# Substitutions in a nanobody against a STAS domain protein

The nanobody covered a patch of helices and adjoining loops on a STAS domain-containing protein from Methanobacteriaceae. This surface mixed hydrophobic side chains with charged groups and exposed backbone.

Target sequence: MEITKNYNEKELTLNIEGRIDTITSQELDKEIQDEMGNFDSLTLDFSDVEYISSAGLRVLISTQKKLKADDIPFVITNVNDTIGEIFRMSGFDKILKIE

Starting nanobody: QVQLVESGGGVVQPGRSLRLSCAASGFTLIDTLSGWYRQAPGKQRELVASILGPDAFTNYADSVKGRFTISRDNSKNTMYLQMNSLKPEDTAVYYCATLIFDEEAGTSYMHWGQGTQVTVSS

Backbone model:
Amino acid sequence: MEITKNYNEKELTLNIEGRIDTITSQELDKEIQDEMGNFDSLTLDFSDVEYISSAGLRVLISTQKKLKADDIPFVITNVNDTIGEIFRMSGFDKILKIE
Amino acid sequence: QVQLVESGGGVVQPGRSLRLSCAASGFTLIDTLSGWYRQAPGKQRELVASILGPDAFTNYADSVKGRFTISRDNSKNTMYLQMNSLKPEDTAVYYCATLIFDEEAGTSYMHWGQGTQVTVSS
Repeated sequence: MEITKNYNEKELTLNIEGRIDTITSQELDKEIQDEMGNFDSLTLDFSDVEYISSAGLRVLISTQKKLKADDIPFVITNVNDTIGEIFRMSGFDKILKIE
Repeated sequence: QVQLVESGGGVVQPGRSLRLSCAASGFTLIDTLSGWYRQAPGKQRELVASILGPDAFTNYADSVKGRFTISRDNSKNTMYLQMNSLKPEDTAVYYCATLIFDEEAGTSYMHWGQGTQVTVSS
């Protein structure tokens, strides 16, 4: 799994490539936490993400809860159909902003 | 082999409560995305409530928020749905289900229980 950070002023975009599984979800969480406090908005670009596990979903939900508490916008973009179905089946597409 | 067995359905009057149980075997509920779904006659199956992972992140359909509670007893590998203030609109077959993740294969699939009938009528 590869993560590329791109700032546009205080808008952080993380471009994620590969699989978000039990191991790599911890890497994603660490990258987000390392930037916490440095951004006014967060976007996760899933255009190159092929798979997400329950551990990955937990990182997304935990991140949403933390950022909502500080009124920081959090968006997930370019989700493929397989991952989109997981969000819909769980009902978490109503909690997460998916574009 | 994965199995889910629902119980606790029945016929009740409006305003009453029921508690559904879903006993799981062949996998451990704590590490999964699991939930309750329902299907009324002539309607599509819909999500009622879900619970995710060890942190027990929960989600509810708008129509049941504040009335229904999903929970889990990890020592019994069993999931529950507490249904309070039942309405005739809650009449349906209730299914428990688990989204099984196979990280090695990079795939997932839904496994369903057989269903338990809940009927709310006077």

Every structure and outcome here reflects a computed view of the interface, not a laboratory measurement. Numbering is sequential along each chain, without an antibody scheme.

Initially, the binder's CDR2 lay across target R58, I61 and F92, while CDR3 reached from target R19 to M89.

## D102T

Taken alone, the D102T candidate was predicted to bind about as tightly as the start. Either side chain at this CDR3 position only grazed target Y51, suggesting that the charge contributed little. D102 stayed.

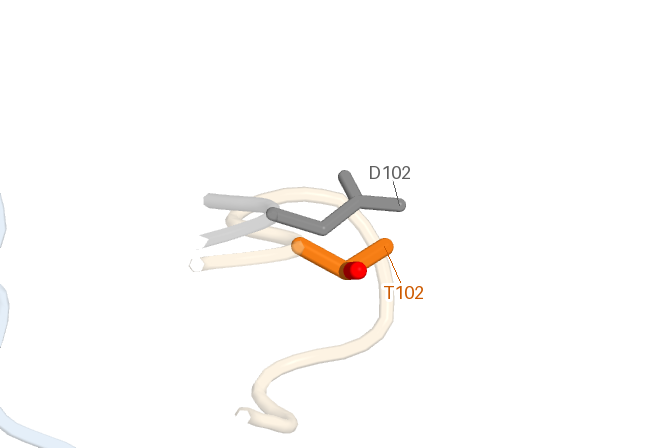
D102T is shown with the old side chain gray and the new orange, with no target residue (blue in other close-ups) near enough to draw. Here and below, any dashes link polar atoms that lie close in one sampled model; the text counts only contacts that most of the models share.

## E103H

The next candidate, E103H in CDR3, was modelled as a comparable binder and was set aside. The glutamate's backbone had hydrogen-bonded to target R19, whereas histidine merely brushed R19 and Y51. New packing of binder F57 against target F92 and I95 may have compensated.

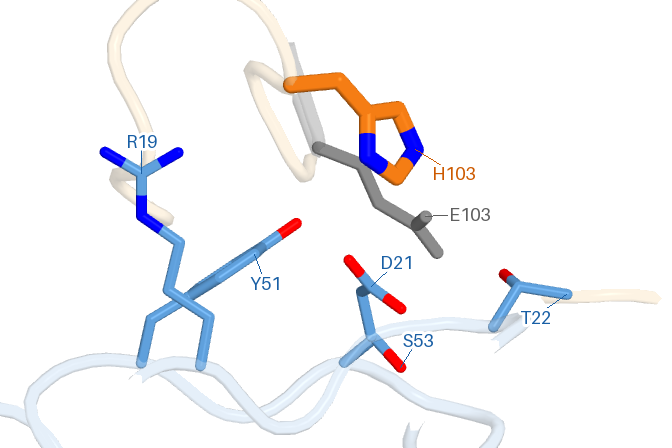
E103H is shown with target R19, D21, T22 and Y51.

## F101A

With F101A installed, the nanobody was expected to be an equivalent binder. Removing the CDR3 ring gave up packing on target S53 and S54, perhaps offset by gains at binder Y37 and F57. F101 was retained.

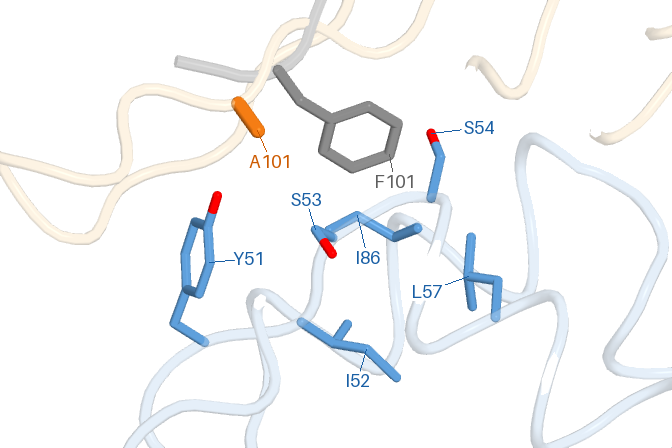
F101A is shown with target Y51, S53 and S54.

## S50F

Next to the best design so far, S50F was predicted to bind about equally well. In CDR2, a hydrogen bond to the backbone of target S90 gave way to aromatic packing against target F92 and I95. The trade appeared even, and serine stayed.

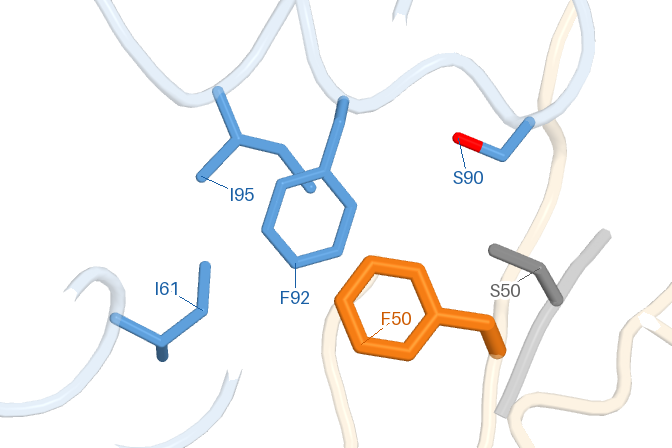
S50F is shown with target S90, F92 and I95.

## A105Q

Introducing A105Q left the predicted grip essentially unchanged. Neither residue at this CDR3 position made lasting contact with the target, so the amide presumably had no partner. It was not kept.

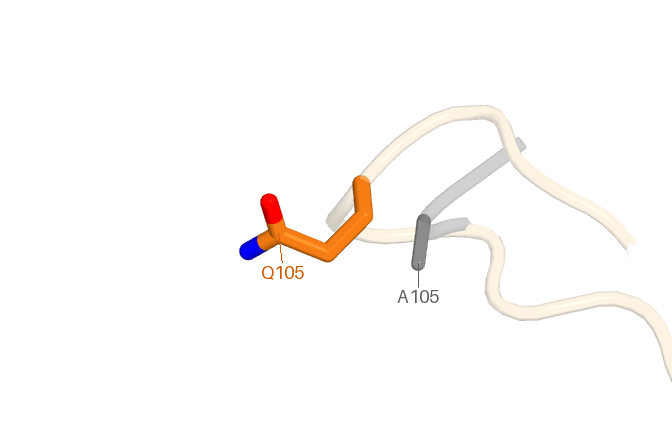
A105Q is shown with no target residue in range.

## S50Q

On its own, S50Q was expected to match the best design so far, and it was not adopted. Glutamine preserved serine's hydrogen bond to the target S90 backbone, suggesting room for a longer polar group. Binder L99 meanwhile shifted its packing from target I86 to S90.

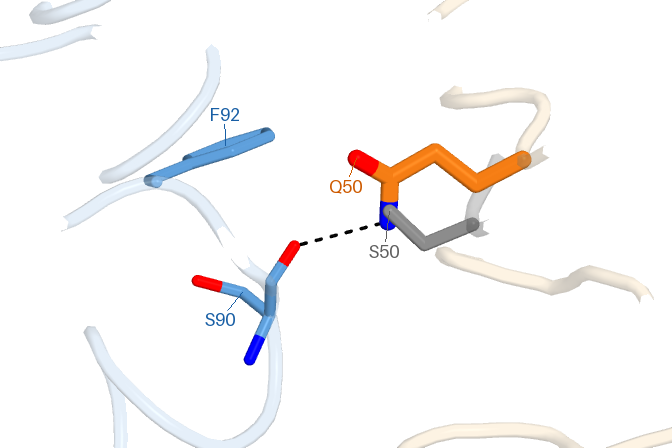
S50Q is shown with target S90 and F92.

## T107K

Evaluating T107K gave a candidate of similar computed affinity. Like threonine, lysine at this CDR3 position only skimmed target Y51, and its charge found no salt bridge. T107 remained.

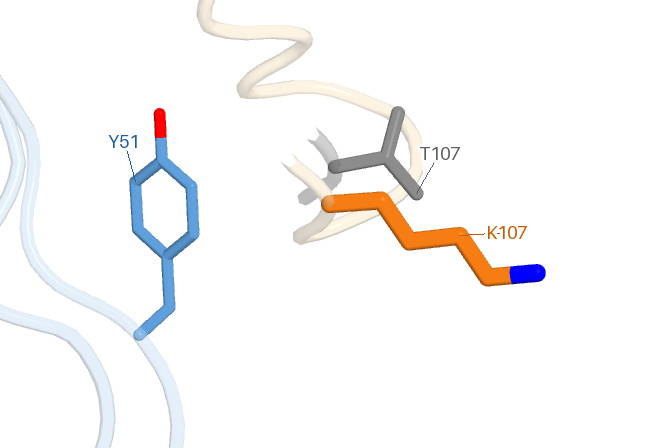
T107K is shown with target Y51.

## F57P

With F57P in CDR2, predicted binding was about the same. Phenylalanine had rested against target R58, I61, S62 and K65, while proline reached only I61. Target R58 also lost its packing with binder P54 and its salt bridge with binder D55. The contacts did not explain why these losses were tolerated, and proline was not kept.

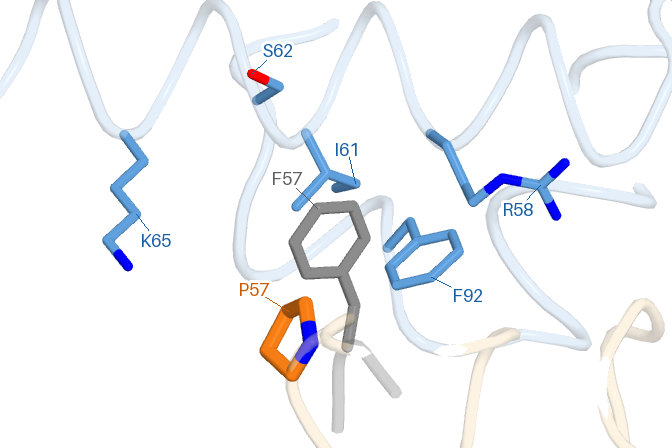
F57P is shown with target R58, I61, S62 and K65.

## M110I

Compared with the best design so far, M110I was modelled to bind equally well. Both hydrophobic side chains packed from CDR3 against target M89, which seemed to accept either shape. Methionine stayed.

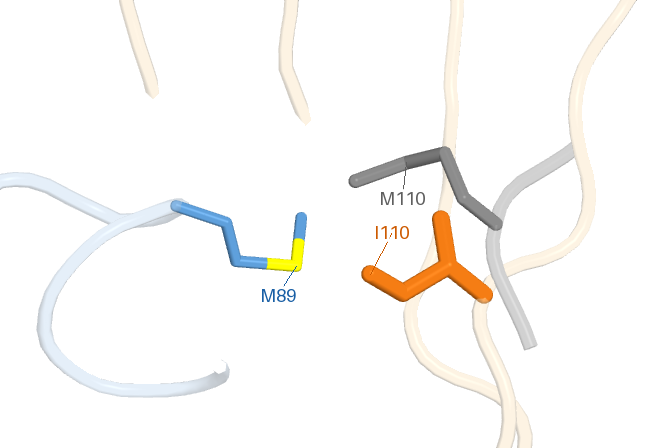
M110I is shown with target M89.

## P54E

Adding P54E made no clear difference to the predicted hold. The CDR2 proline had packed against target R58, but glutamate scarcely reached it. Opposite charges need suitable geometry to pair, and no salt bridge formed. The start remained the best design so far.

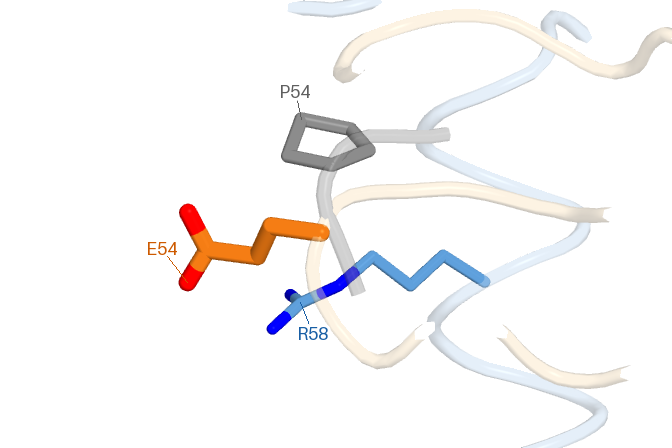
P54E is shown with target R58.

## E103D

By itself, E103D was predicted to bind more tightly than the best design so far. Glutamate had offered a backbone hydrogen bond to target R19. Aspartate hydrogen-bonded to target T22 and Y51 through side-chain and backbone groups, while binder E104 took over the bond to R19.

The shorter side chain probably placed its carboxylate where these target loops could meet it, outweighing its closeness to the like charge of target D21. E103D was carried forward.

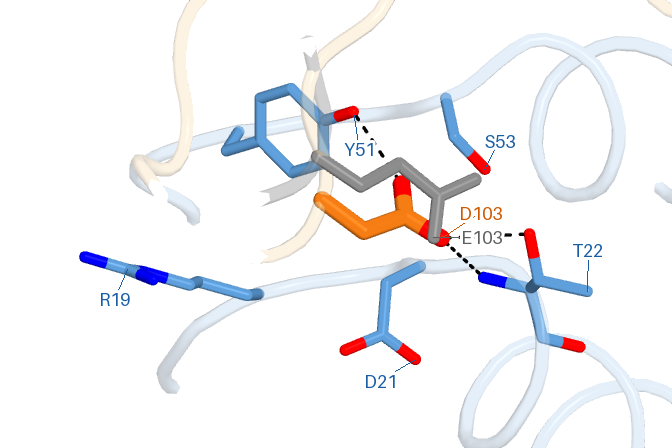
E103D is shown with target R19, D21, T22 and Y51.

## A105L

When A105L was evaluated on the E103D design, expected affinity held level. Leucine, like alanine, made only glancing contact with target R19. As with glutamine earlier, extra bulk seemed to have little to engage, and alanine stayed.

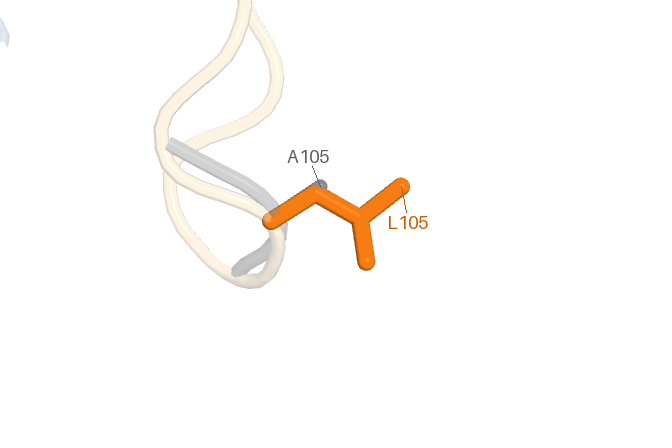
A105L is shown with no target residue close enough to draw.

## N59L

With N59L installed in CDR2, the candidate was a comparable binder by prediction. Asparagine's hydrogen bonds to the backbone of target S90 and G91 were lost, while leucine packed on G91, F92 and I95. Hydrophobic contact apparently balanced the polar loss, and N59 was retained.

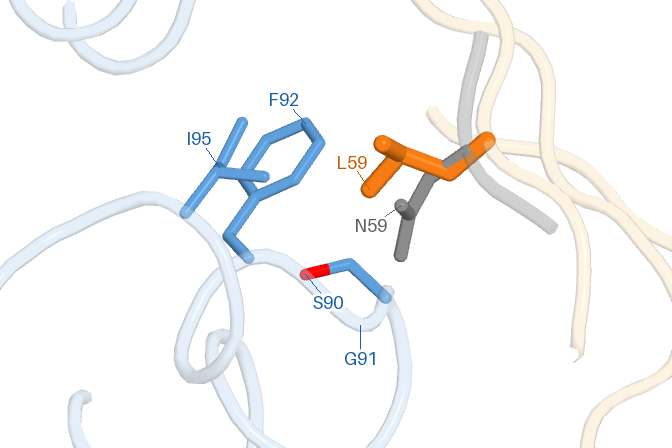
N59L is shown with target S90, G91, F92 and I95.

## S108K

Beside the best design so far, S108K was computed to bind about as well. The CDR3 serine had hardly met target I86, whereas lysine packed against it and formed a salt bridge with target E85. Exposed ion pairs often barely repay the cost of shedding water, which may have applied here. Lysine was not adopted.

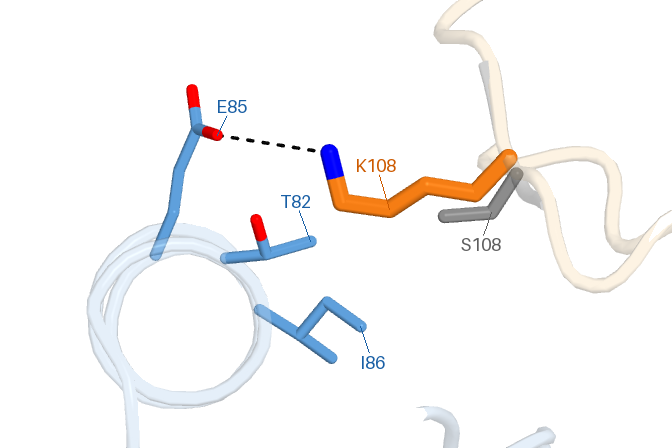
S108K is shown with target T82, E85 and I86.

## F57I

Grafting F57I onto the best design so far improved its predicted grip. Phenylalanine had lain against target R58, I61 and S62. Isoleucine kept R58 and I61 but exchanged polar S62 for hydrophobic F92. Its branched shape may have fitted this helical surface better than a flat ring or the small proline tried earlier. F57I joined E103D.

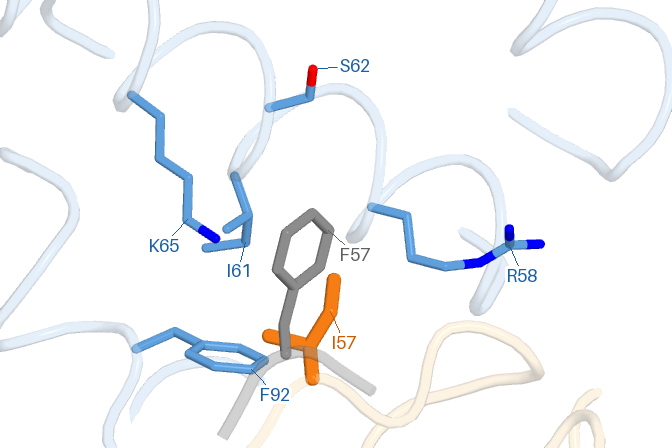
F57I is shown with target R58, I61, S62 and F92.

## L99I

As a single further substitution, L99I was expected to tighten binding. Both isomers packed from CDR3 on target I86, and binder I57 lost contact with target I61, so the contacts did not explain the gain. Branching nearer the backbone may have steadied the loop's base. L99I was carried forward with F57I/E103D.

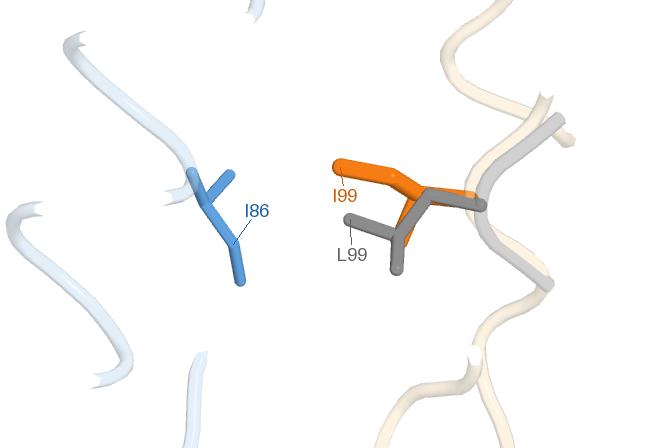
L99I is shown with target I86.

## F101Y

The F101Y candidate was modelled as a far looser binder than the best design so far and was dropped. Phenylalanine by now packed on target Y51, I52, S53, S54 and L57. Tyrosine lost I52 and L57, and binder D102 lost its backbone hydrogen bond to target Y51.

Alanine had been tolerated here, albeit in the starting design, so a poorly accommodated hydroxyl seemed a likelier cause than lost packing alone.

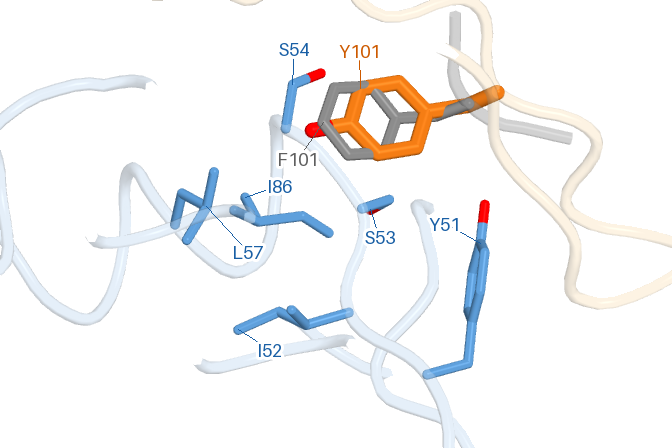
F101Y is shown with target Y51, I52, S53, S54 and L57.

## S50Y

With S50Y installed, the nanobody was predicted to be a much poorer binder, and serine stayed. Tyrosine packed on target F92 and I95, but the hydrogen bonds from binder positions 50 and 59 to the target S90 backbone disappeared, as did binder L52's contact with target F92.

Phenylalanine had made similar contacts without penalty in the starting design. The added hydroxyl, or surroundings altered by the retained substitutions, may have made this ring disruptive.

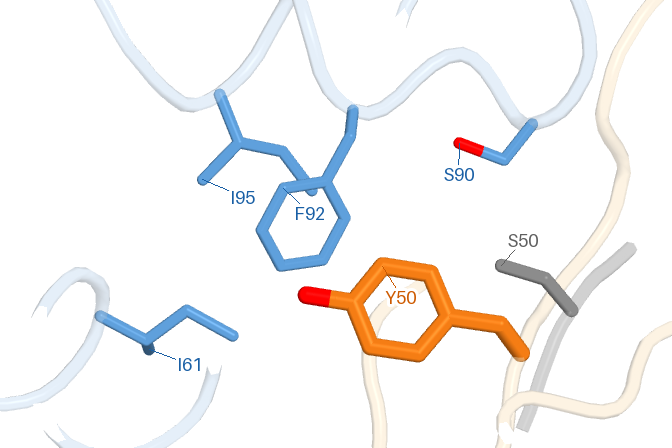
S50Y is shown with target I61, S90, F92 and I95.

## F57I/L99I/E103D

The best design overall carried F57I/L99I/E103D. It was predicted to bind far better than the start, with a confidently modelled interface.

Final sequence: QVQLVESGGGVVQPGRSLRLSCAASGFTLIDTLSGWYRQAPGKQRELVASILGPDAITNYADSVKGRFTISRDNSKNTMYLQMNSLKPEDTAVYYCATIIFDDEAGTSYMHWGQGTQVTVSS

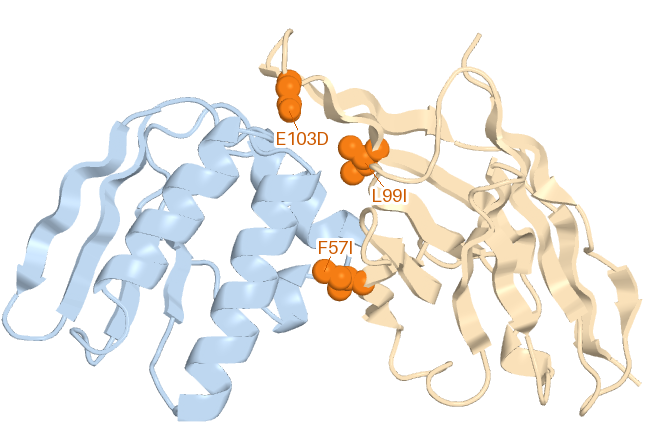
The whole complex is shown with the target pale blue, the binder pale orange and the F57I/L99I/E103D side chains as orange spheres.

## What this target wants from a binder

At the target's T22 and Y51 loops, the predictions favored a short hydrogen-bonding aspartate at binder position 103. Over the helices they favored isoleucine at binder positions 57 and 99, facing target R58 and I86 respectively. Binder L52 and F101 supplied hydrophobic cover around target S54 and L57, as M110 and W112 did at target M89.

Polar binder residues completed the modelled interface: D31 bonded to target S54, D55 paired with target R58, and Y37, S50 and N59 engaged the target backbone from M89 to G91. Added bulk at binder position 105, or new charges at 54, 107 and 108, brought no predicted benefit. Above all, the predictions favored avoiding tyrosine at binder positions 50 and 101, at least alongside F57I/L99I/E103D.